# Tuning a minibinder against an Actinomycetota metallopeptidase

The target is a metallopeptidase family protein from Actinomycetota, possibly just one domain of it.

Target sequence: MVDVTPEEFEELVADALDEVPPDLLDLLDNVVFLVEDEAPADDPDLLGLYEGIPQTERDAGWGLANLPDTIRLFRGPLTRMCEDREDLREEVVITVVHEIAHHFGIDEQALHDLGWG

Starting binder: RLILQINNGGAAGNPRNRNLSEAEKARRIRLALRAMIQIRIRMIRRTRSRRKRRRKIAILRKVIEYLEERAEPEDYAFLRAAWREYERFRQ

Predicted complex (target, then binder):
């Protein structure tokens, strides 16, 4: 596994996002990219996650309709699977595109078969 | 911690009323596949390990084939270039 601080991971993710073709990123609307130290306890090996805000929260009358969707990247799982920083940088790029592609409708099994997750 | 925020208001409009045709969904999938191919090509070019490089080349072939099964005429020039890169790497 590779050892990076949270600040180093943030910089690496920002650099990785620069490698994603702008044509792909331009298709996203109202999306934020976040980093976190660890994946949810019920899925501790999860590398990344695309989430939207549920409609039920908007029904509470709080004007939550404009909240962005999120793409989260999890430092712990990603660093544990990588041998060095170059592997980590590549895996971050793969994970970002995986979450976007899955959101667009490529199913999880196809992404696995394609070596993207 | 927030890394990047994307807001393409002109493309999105009101998210609640957003309507994506099946054709638009398919186009987004093809653009994602093209991105995956472009990214993999760049990774192969900078990979020094023969073992890692061979694995990446095998993956590249799979993604090109997956796009080819779904391609529209607008993808044909891209696919020709992608196959040319794949063949260059195999040699």
């Amino acid at each position: 596994m590779v050892d990076v601080t949270p600040e180093e991971f943030e910089e690496l993710v920002a650099d990785a996002l620069d490698e994603v073709p702008p044509d792909l990123l331009d298709l996203l609307d109202n999306v934020v990219f976040l980093v976190e130290d660890e994946a949810p306890a019920d899925d501790p090996d999860l590398l990344g996650l695309y989430e939207g805000i549920p409609q039920t929260e908007r029904d509470a009358g709080w004007g939550l309709a404009n909240l962005p969707d999120t793409i989260r990247l999890f430092r712990g799982p990603l660093t544990r699977m990588c041998e060095d920083r170059e592997d980590l940088r590549e895996e971050v790029v793969i994970t970002v595109v995986h979450e976007i592609a899955h959101h667009f409708g490529i199913d999880e099994q196809a992404l696995h078969d394609l070596g993207w997750g | 911690r927030l890394i990047l925020q994307i807001n393409n208001g002109g493309a999105a409009g009101n998210p609640r009323n957003r309507n994506l045709s099946e054709a638009e969904k398919a186009r987004r999938i093809r653009l994602a596949l093209r991105a995956m191919i472009q990214i993999r090509i760049r990774m192969i070019r900078r990979t020094r390990s023969r073992r890692k490089r061979r694995r990446k080349i095998a993956i590249l072939r799979k993604v090109i084939e997956y796009l080819e099964e779904r391609a529209e005429p607008e993808d044909y020039a891209f696919l020709r270039a992608a196959w040319r890169e794949y063949e260059r790497f195999r040699q």

All structures and binding effects here are computed predictions, and none has been tested in the lab.

## Alanine 32 to methionine, tyrosine 66 to phenylalanine

In the binder's first helix, Ala32 touches only target Ala101. In its second, Tyr66 rests on target Ala110 and Leu114.

The variant is predicted to strengthen binding and becomes the working design. Met32 reaches target Leu24, Val97, Ile100, Ala101, Phe104 and Ile106, while Phe66 keeps only Leu114. The flexible methionine probably fills a hydrophobic pocket that alanine leaves mostly empty, though the paired substitutions share the credit.

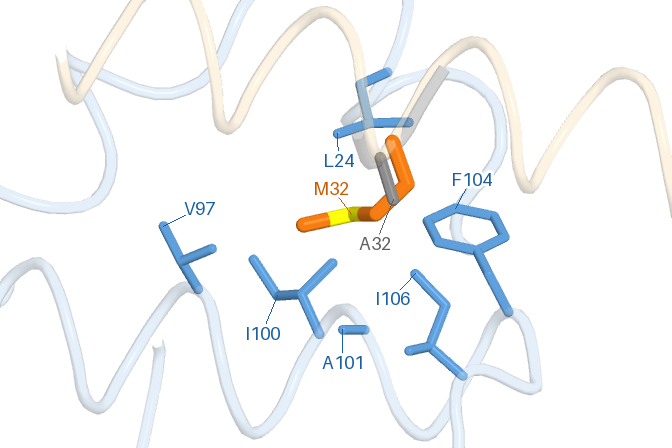
Alanine 32 to methionine among target Leu24, Val97 and Phe104, with the old side chain gray, the new one orange and target residues blue. These views use one predicted model apiece and draw its polar contacts as dashes; a bond that most other predictions lack is treated as absent in the text.

## Leucine 2 to isoleucine, arginine 40 to lysine, isoleucine 59 to valine

Leu2, on the binder's strand, touches target Val32 and Leu34. Arg40, in the first helix, lies against target Trp116 and hydrogen-bonds to Gly115's backbone. Ile59, in the second, also meets Gly115.

This trio outperforms the working design in silico and replaces it. Ile2 only grazes the target, Lys40 keeps Trp116 without the hydrogen bond, and Val59 touches both Gly115 and Trp116. The smaller side chains may fit better around the target's tail, but no single cause stands out.

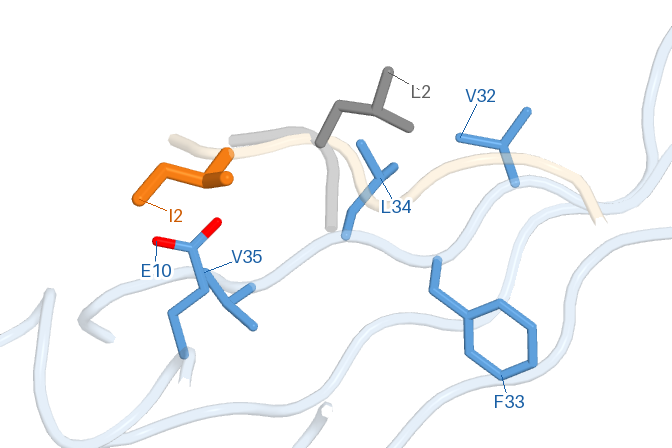
Leucine 2 to isoleucine beside target Val32, Phe33 and Leu34.

## Glutamine 5 to tyrosine, asparagine 17 to alanine, methionine 32 to valine

Of these binder loop residues, Gln5 has no lasting contact and Asn17 touches target Asp29. Met32 occupies the pocket.

Predicted binding is about the same, so the working design stays. Tyr5 hydrogen-bonds to target Asn30 and lies along Val31 and Val32, while Ala17 loses contact. Binder Val32 misses target Val97 and Ile100 but keeps the rest of the pocket, which may be enough.

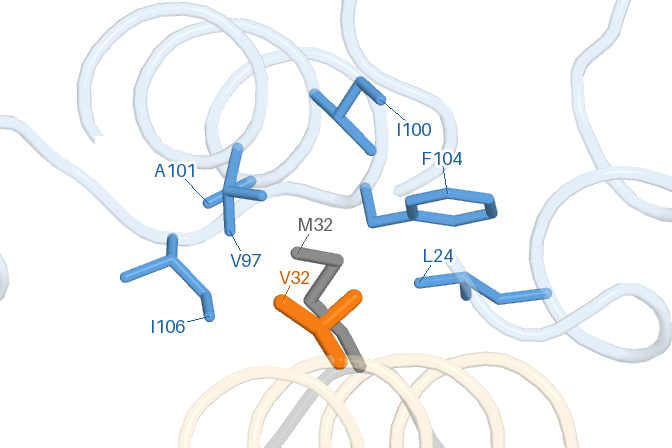
Methionine 32 to valine near target Leu24, Ala101, Phe104 and Ile106.

## Arginine 18 to glutamate, glutamine 38 to isoleucine

The binder's loop residue Arg18 skims target Arg58, Asp59, Ala65 and Asn66. Gln38, in the first helix, brushes target Pro21.

By the model, this variant is less likely to bind, and it is dropped. Neither new residue holds a contact, and binder Arg42 loses its salt bridge to target Glu19. Such faint original contacts hardly explain the decline.

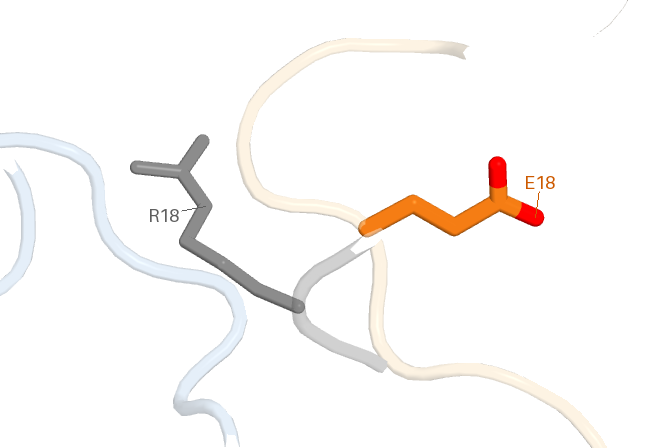
Arginine 18 to glutamate, with the old binder overlaid on the new pose and no target residue close enough to draw.

## Glutamine 5 to tyrosine, asparagine 17 to alanine, arginine 18 to glutamate

These substitutions combine at binder Gln5, which is free, Asn17, on target Asp29, and Arg18, at the interface's fringe.

The variant ties in silico and is not kept. Tyr5 again engages target Asn30, and Ala17's backbone hydrogen-bonds to Asp29. Glu18 reaches target Arg58, Asp59 and Ala60 but nears the like-charged Asp29, so gains and costs may cancel.

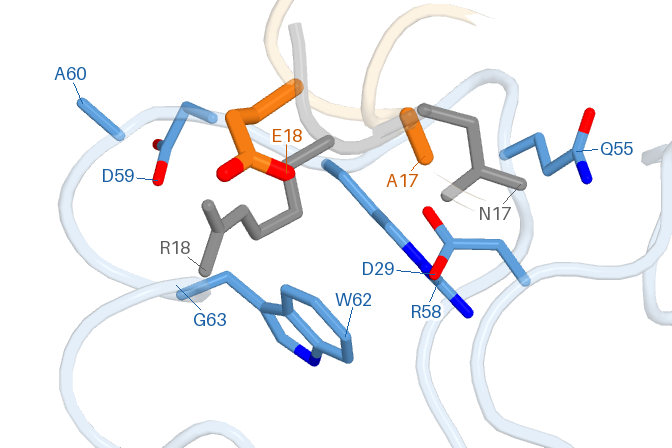
Arginine 18 to glutamate and asparagine 17 to alanine near target Asp29, Gln55 and Arg58.

## Glutamine 5 to tyrosine, arginine 18 to glutamate

Binder Asn17 stays this time, and only the unengaged Gln5 and loosely placed Arg18 change.

Expected binding holds level, leaving the working design in place. Tyr5 finds target Asn30, and Glu18 sits near Asp29. Glutamate is evidently tolerable alongside Tyr5, so its earlier pairing may have suffered from Ile38, unless the tyrosine compensates here.

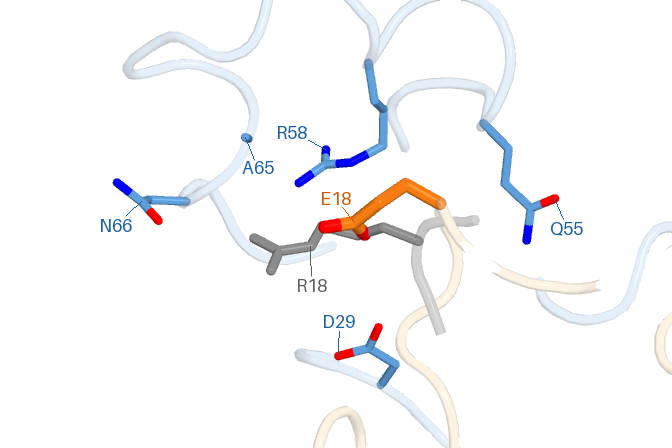
Arginine 18 to glutamate near target Asp29 and Arg58.

## Leucine 33 to methionine, methionine 36 to isoleucine

On the binder's first helix, Leu33 touches target Ile106 and Met36 touches Trp116.

The result is expected to be a much weaker binder and is discarded. Met33 trades Ile106 for target Leu114, and Ile36 adds Val97, while binder Leu20 and Lys25 lose target Gln55 and Thr56. Both replacements are hydrophobic, which suggests that shape matters here too.

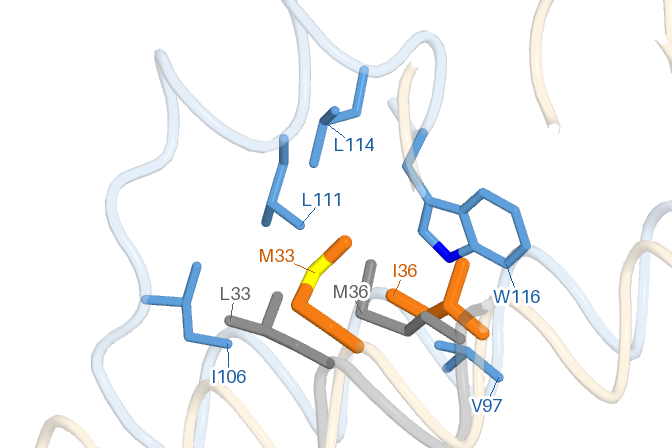
Methionine 36 to isoleucine and leucine 33 to methionine near target Val97, Ile106, Leu114 and Trp116.

## Glutamine 5 to tyrosine, phenylalanine 66 to tyrosine

Binder Gln5 has no steady partner, and Phe66 leans on target Leu114.

The model sees no real difference, and neither substitution is kept. Tyr5 contacts target Asn30 again, and Tyr66 regains Ala110. Either ring seems acceptable at 66, pointing to Met32 as the likelier source of the first gain.

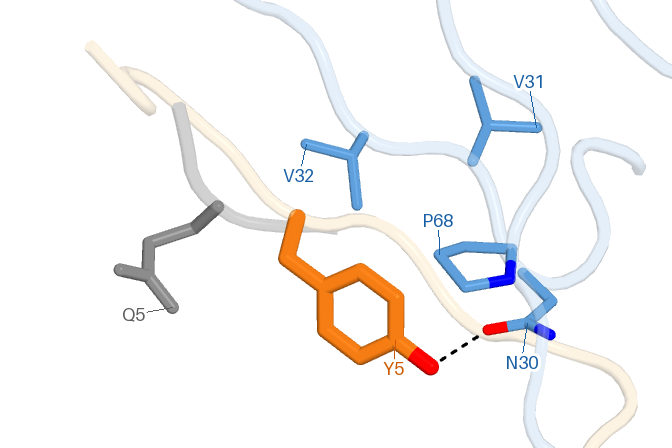
Glutamine 5 to tyrosine beside target Asn30, Val31, Val32 and Pro68.

## Isoleucine 2 to leucine, methionine 32 to alanine, lysine 40 to histidine

In the binder, Ile2 grazes target Phe33 and Leu34, Met32 fills the pocket, and Lys40 rests on target Trp116.

This combination underperforms in silico and is set aside. Leu2 and His40 keep their predecessors' contacts, but Ala32 reaches only target Ala101. The emptied pocket is the most plausible cause.

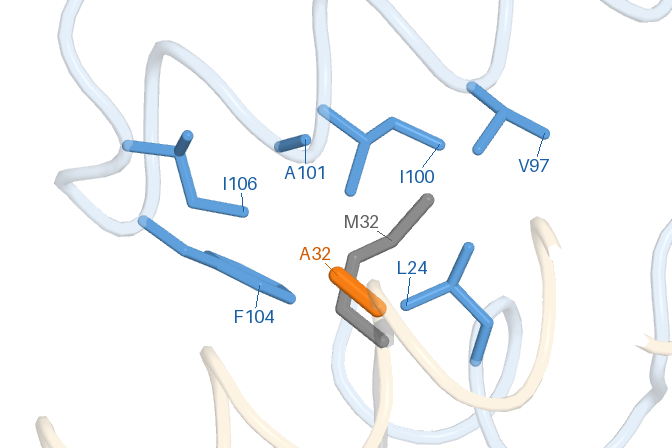
Methionine 32 to alanine among target Leu24, Val97, Ala101 and Phe104.

## Isoleucine 2 to leucine, methionine 43 to leucine

Binder Ile2 lies lightly on the target's strand, while Met43, in the first helix, covers target Val93 and Ile94.

Predicted binding barely moves, and the working design stands. Leu2 touches target Val32 and Leu34, and Leu43 keeps Ile94 while exchanging Val93 for Glu90. Both sites appear to accept a similar hydrophobic residue.

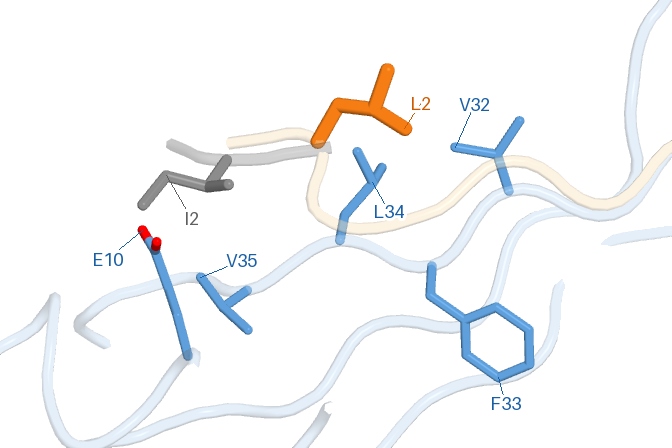
Isoleucine 2 to leucine beside target Val32 and Leu34.

## Isoleucine 2 to phenylalanine, methionine 32 to tryptophan

Aromatic rings replace binder Ile2, near target Leu34, and Met32, in the pocket.

The pair is predicted to weaken binding sharply and is rejected. Phe2 touches target Val32 and Leu34. Trp32 reaches target Leu111 and hydrogen-bonds to Val97's backbone but loses Ile100, and neighboring binder Leu33 comes off Ile106. The rigid tryptophan may be too bulky, although Phe2 could contribute.

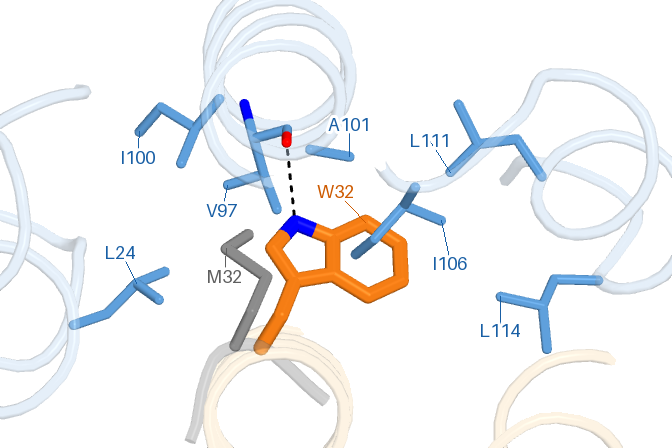
Methionine 32 to tryptophan among target Val97, Ile100, Ile106 and Leu111.

## Arginine 1 to glycine, glycine 9 to tyrosine

The binder's terminal Arg1 forms a salt bridge with target Glu36, and its loop residue Gly9 skims Asp29.

The variant is about as likely to bind, by the model, and is not adopted. Gly1 makes a backbone hydrogen bond with target Val35, and Tyr9 touches Asn30. The salt bridge looks replaceable.

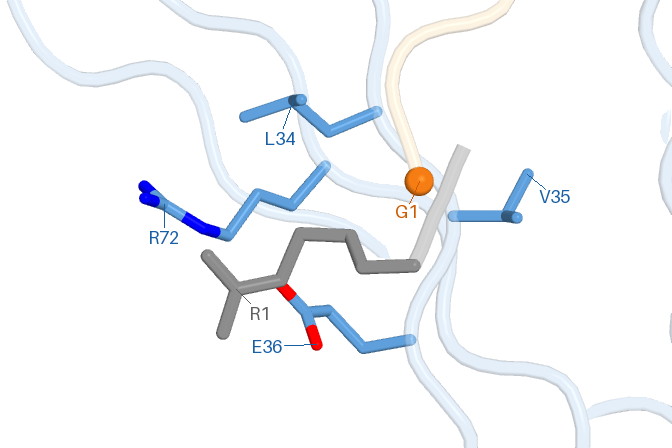
Arginine 1 to glycine near target Val35 and Glu36.

## Asparagine 7 to tyrosine, asparagine 8 to aspartate

In the same binder loop, Asn7 has no stable contact and Asn8 brushes the target around Asp29.

Performance in silico is unchanged, as is the working design. Tyr7 settles on target Leu25, Leu28 and Phe33, but binder Leu4 loses its packing on Phe33, and Asp8 approaches the negative Asp29. One contact may simply displace another.

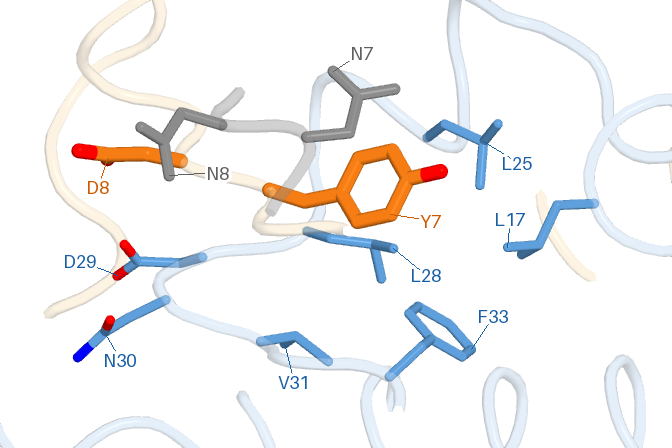
Asparagine 8 to aspartate and asparagine 7 to tyrosine near target Leu28, Asp29 and Phe33.

## Isoleucine 29 to valine, methionine 32 to glutamine, glutamine 38 to glutamate

Along the binder's first helix, Ile29 touches target Ile106, Met32 sits in the pocket, and Gln38 grazes target Pro21.

This is expected to be a comparable binder and is not carried forward. Val29 and Glu38 keep the old contacts. Gln32 retains much of the pocket and hydrogen-bonds to target Val97's backbone, so methionine-like size and a satisfied polar group may offset the lost hydrophobicity.

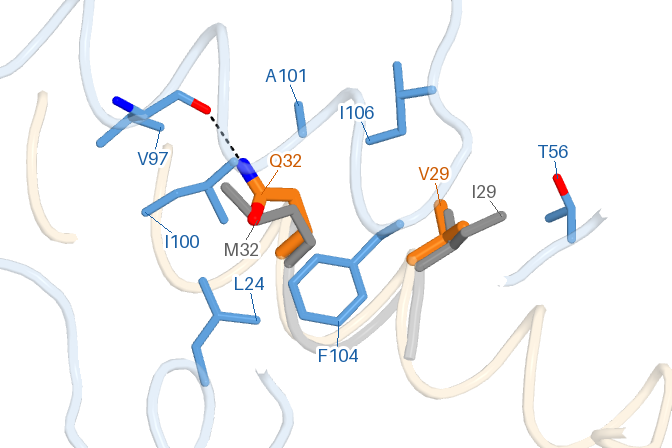
Methionine 32 to glutamine and isoleucine 29 to valine near target Val97, Phe104 and Ile106.

## Asparagine 7 to arginine, lysine 62 to arginine

Binder Asn7 is unengaged, while Lys62, in the second helix, lies on target Leu114.

The prediction stays flat, so the working design continues. Arg7 finds no partner. Arg62 adds a hydrogen bond to target Leu114's backbone, perhaps worth little where water can compete.

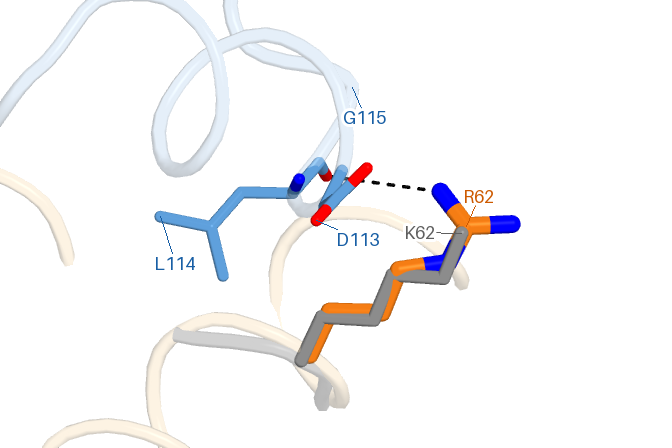
Lysine 62 to arginine beside target Asp113, Leu114 and Gly115.

## Asparagine 7 to serine, leucine 31 to glycine, lysine 52 to glutamate

Binder Asn7 is free, and Leu31, in the first helix, lightly touches target Leu24 and Leu27. Lys52, in the second, forms a salt bridge with target Asp87.

The model rates this variant far less likely to bind, and it is abandoned. Ser7 skims target Asp29 and Asn30, while Gly31 and Glu52 lose contact. Glycine may destabilize the helix, and glutamate is a poor match for an acidic patch, but their effects cannot be separated.

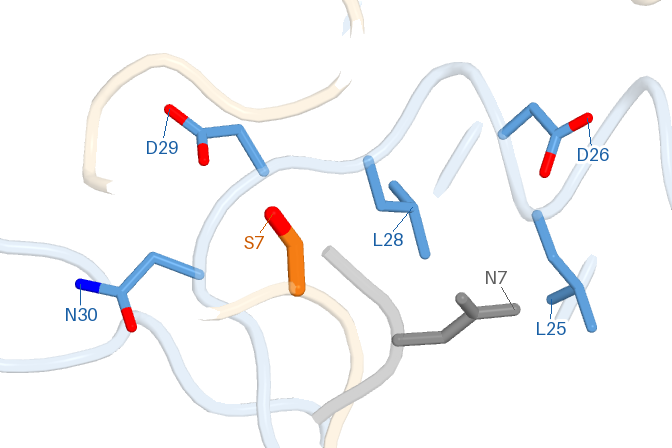
Asparagine 7 to serine near target Asp29 and Asn30.

## Arginine 1 to glutamate, leucine 33 to alanine

Binder Arg1 pairs with target Glu36, and Leu33 covers target Ile106.

These substitutions are predicted to weaken binding and are not retained. The binder shifts, with Glu1 beside the like-charged target Glu10 and Ala33 touching nothing steadily. Since Arg1 can be replaced, lost packing is a likely factor, possibly compounded by repulsion.

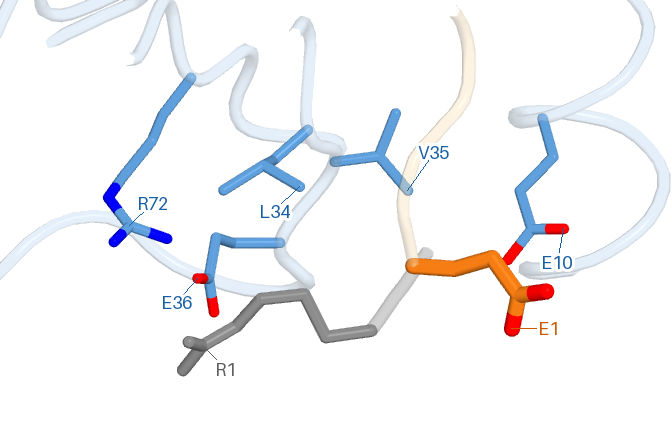
Arginine 1 to glutamate near target Glu10 and Glu36.

## Leucine 33 to glutamate, methionine 36 to tryptophan

A charge replaces binder Leu33, on target Ile106, and a large ring replaces Met36, on target Trp116.

The variant underperforms badly in silico and is dropped. Trp36 still meets Trp116, but Glu33 has no partner and the binder moves, giving up contacts with target Gln55 and Thr56. Charge and bulk probably both sit poorly on this hydrophobic surface.

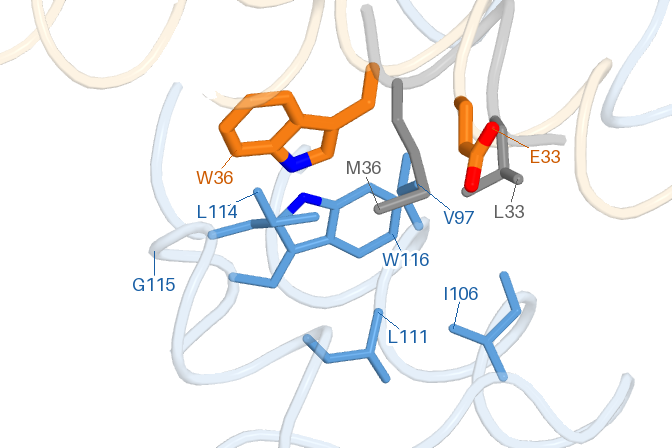
Methionine 36 to tryptophan and leucine 33 to glutamate near target Ile106, Leu114 and Trp116.

## Isoleucine 6 to tyrosine, glycine 9 to lysine, isoleucine 29 to serine

In the binder's loop, Ile6 brushes target Asn30 and Val31, and Gly9 brushes Asp29. Helical Ile29 rests on target Ile106.

Expected binding is similar, and the variant is passed over. Tyr6 takes target Leu25, Leu28 and Phe33 as binder Leu4 loses its Phe33 packing. Lys9 is free and Ser29 only grazes Ile106, so the changes may balance out.

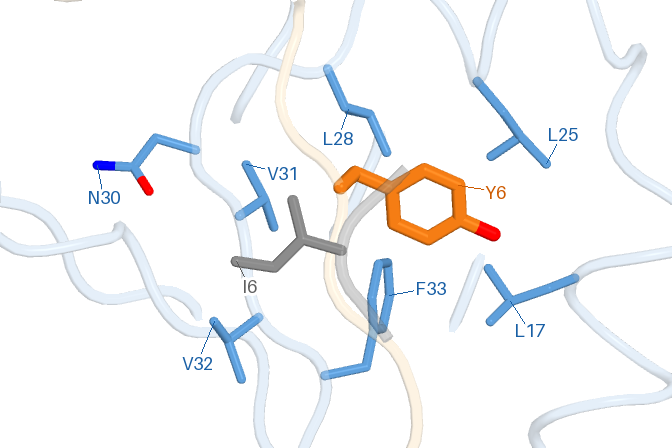
Isoleucine 6 to tyrosine near target Leu25, Leu28 and Phe33.

## What this target wants from a binder

The best design is the second variant, which carries Ile2, Met32, Lys40, Val59 and Phe66. It is expected to be a stronger binder than the start, and its modeled interface is a confident one.

Final sequence: RIILQINNGGAAGNPRNRNLSEAEKARRIRLMLRAMIQIKIRMIRRTRSRRKRRRKIAVLRKVIEFLEERAEPEDYAFLRAAWREYERFRQ

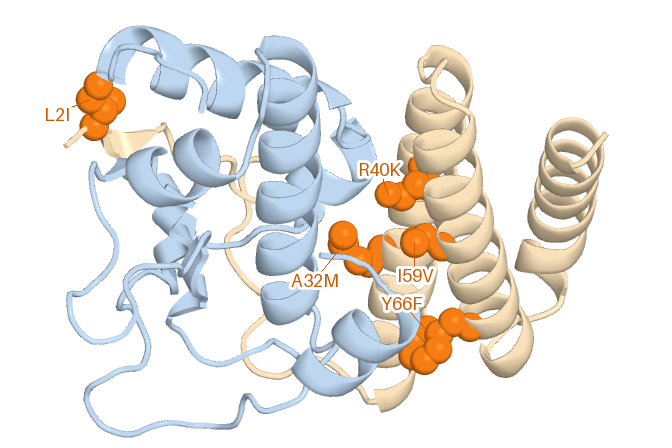
The final complex, with the target pale blue, the binder pale orange and side chains that differ from the start as orange spheres.

The predictions favor a medium-sized side chain at binder position 32, in the pocket lined by target Leu24, Val97, Ile100, Ala101, Phe104 and Ile106. Methionine fits, valine and glutamine appear tolerable, and variants with alanine or tryptophan fare worse. They also favor keeping binder Leu33 on target Ile106 and Met36 on Trp116. Every variant altering either declines, though none changes one alone.

Around this core, the modeled binder holds the target's Leu114 to Trp116 tail with Lys40, Val59, Lys62, Val63 and Phe66, and covers target Val93 and Ile94 with a hydrophobic residue at 43. Binder Leu4 pairs with target Phe33, while Leu20 and Lys25 meet target Gln55 and Thr56, contacts lost in many weaker predictions. Positive charges suit the acidic rim, with binder Arg42 and Arg46 facing target Glu19, Lys52 facing Asp87 and Lys56 facing Glu90.

The predictions argue against an empty or overfilled pocket, and more tentatively against glycine at binder position 31 or glutamate at 1, 33 or 52. Extra contacts from binder positions 5 to 9 bring no predicted gain.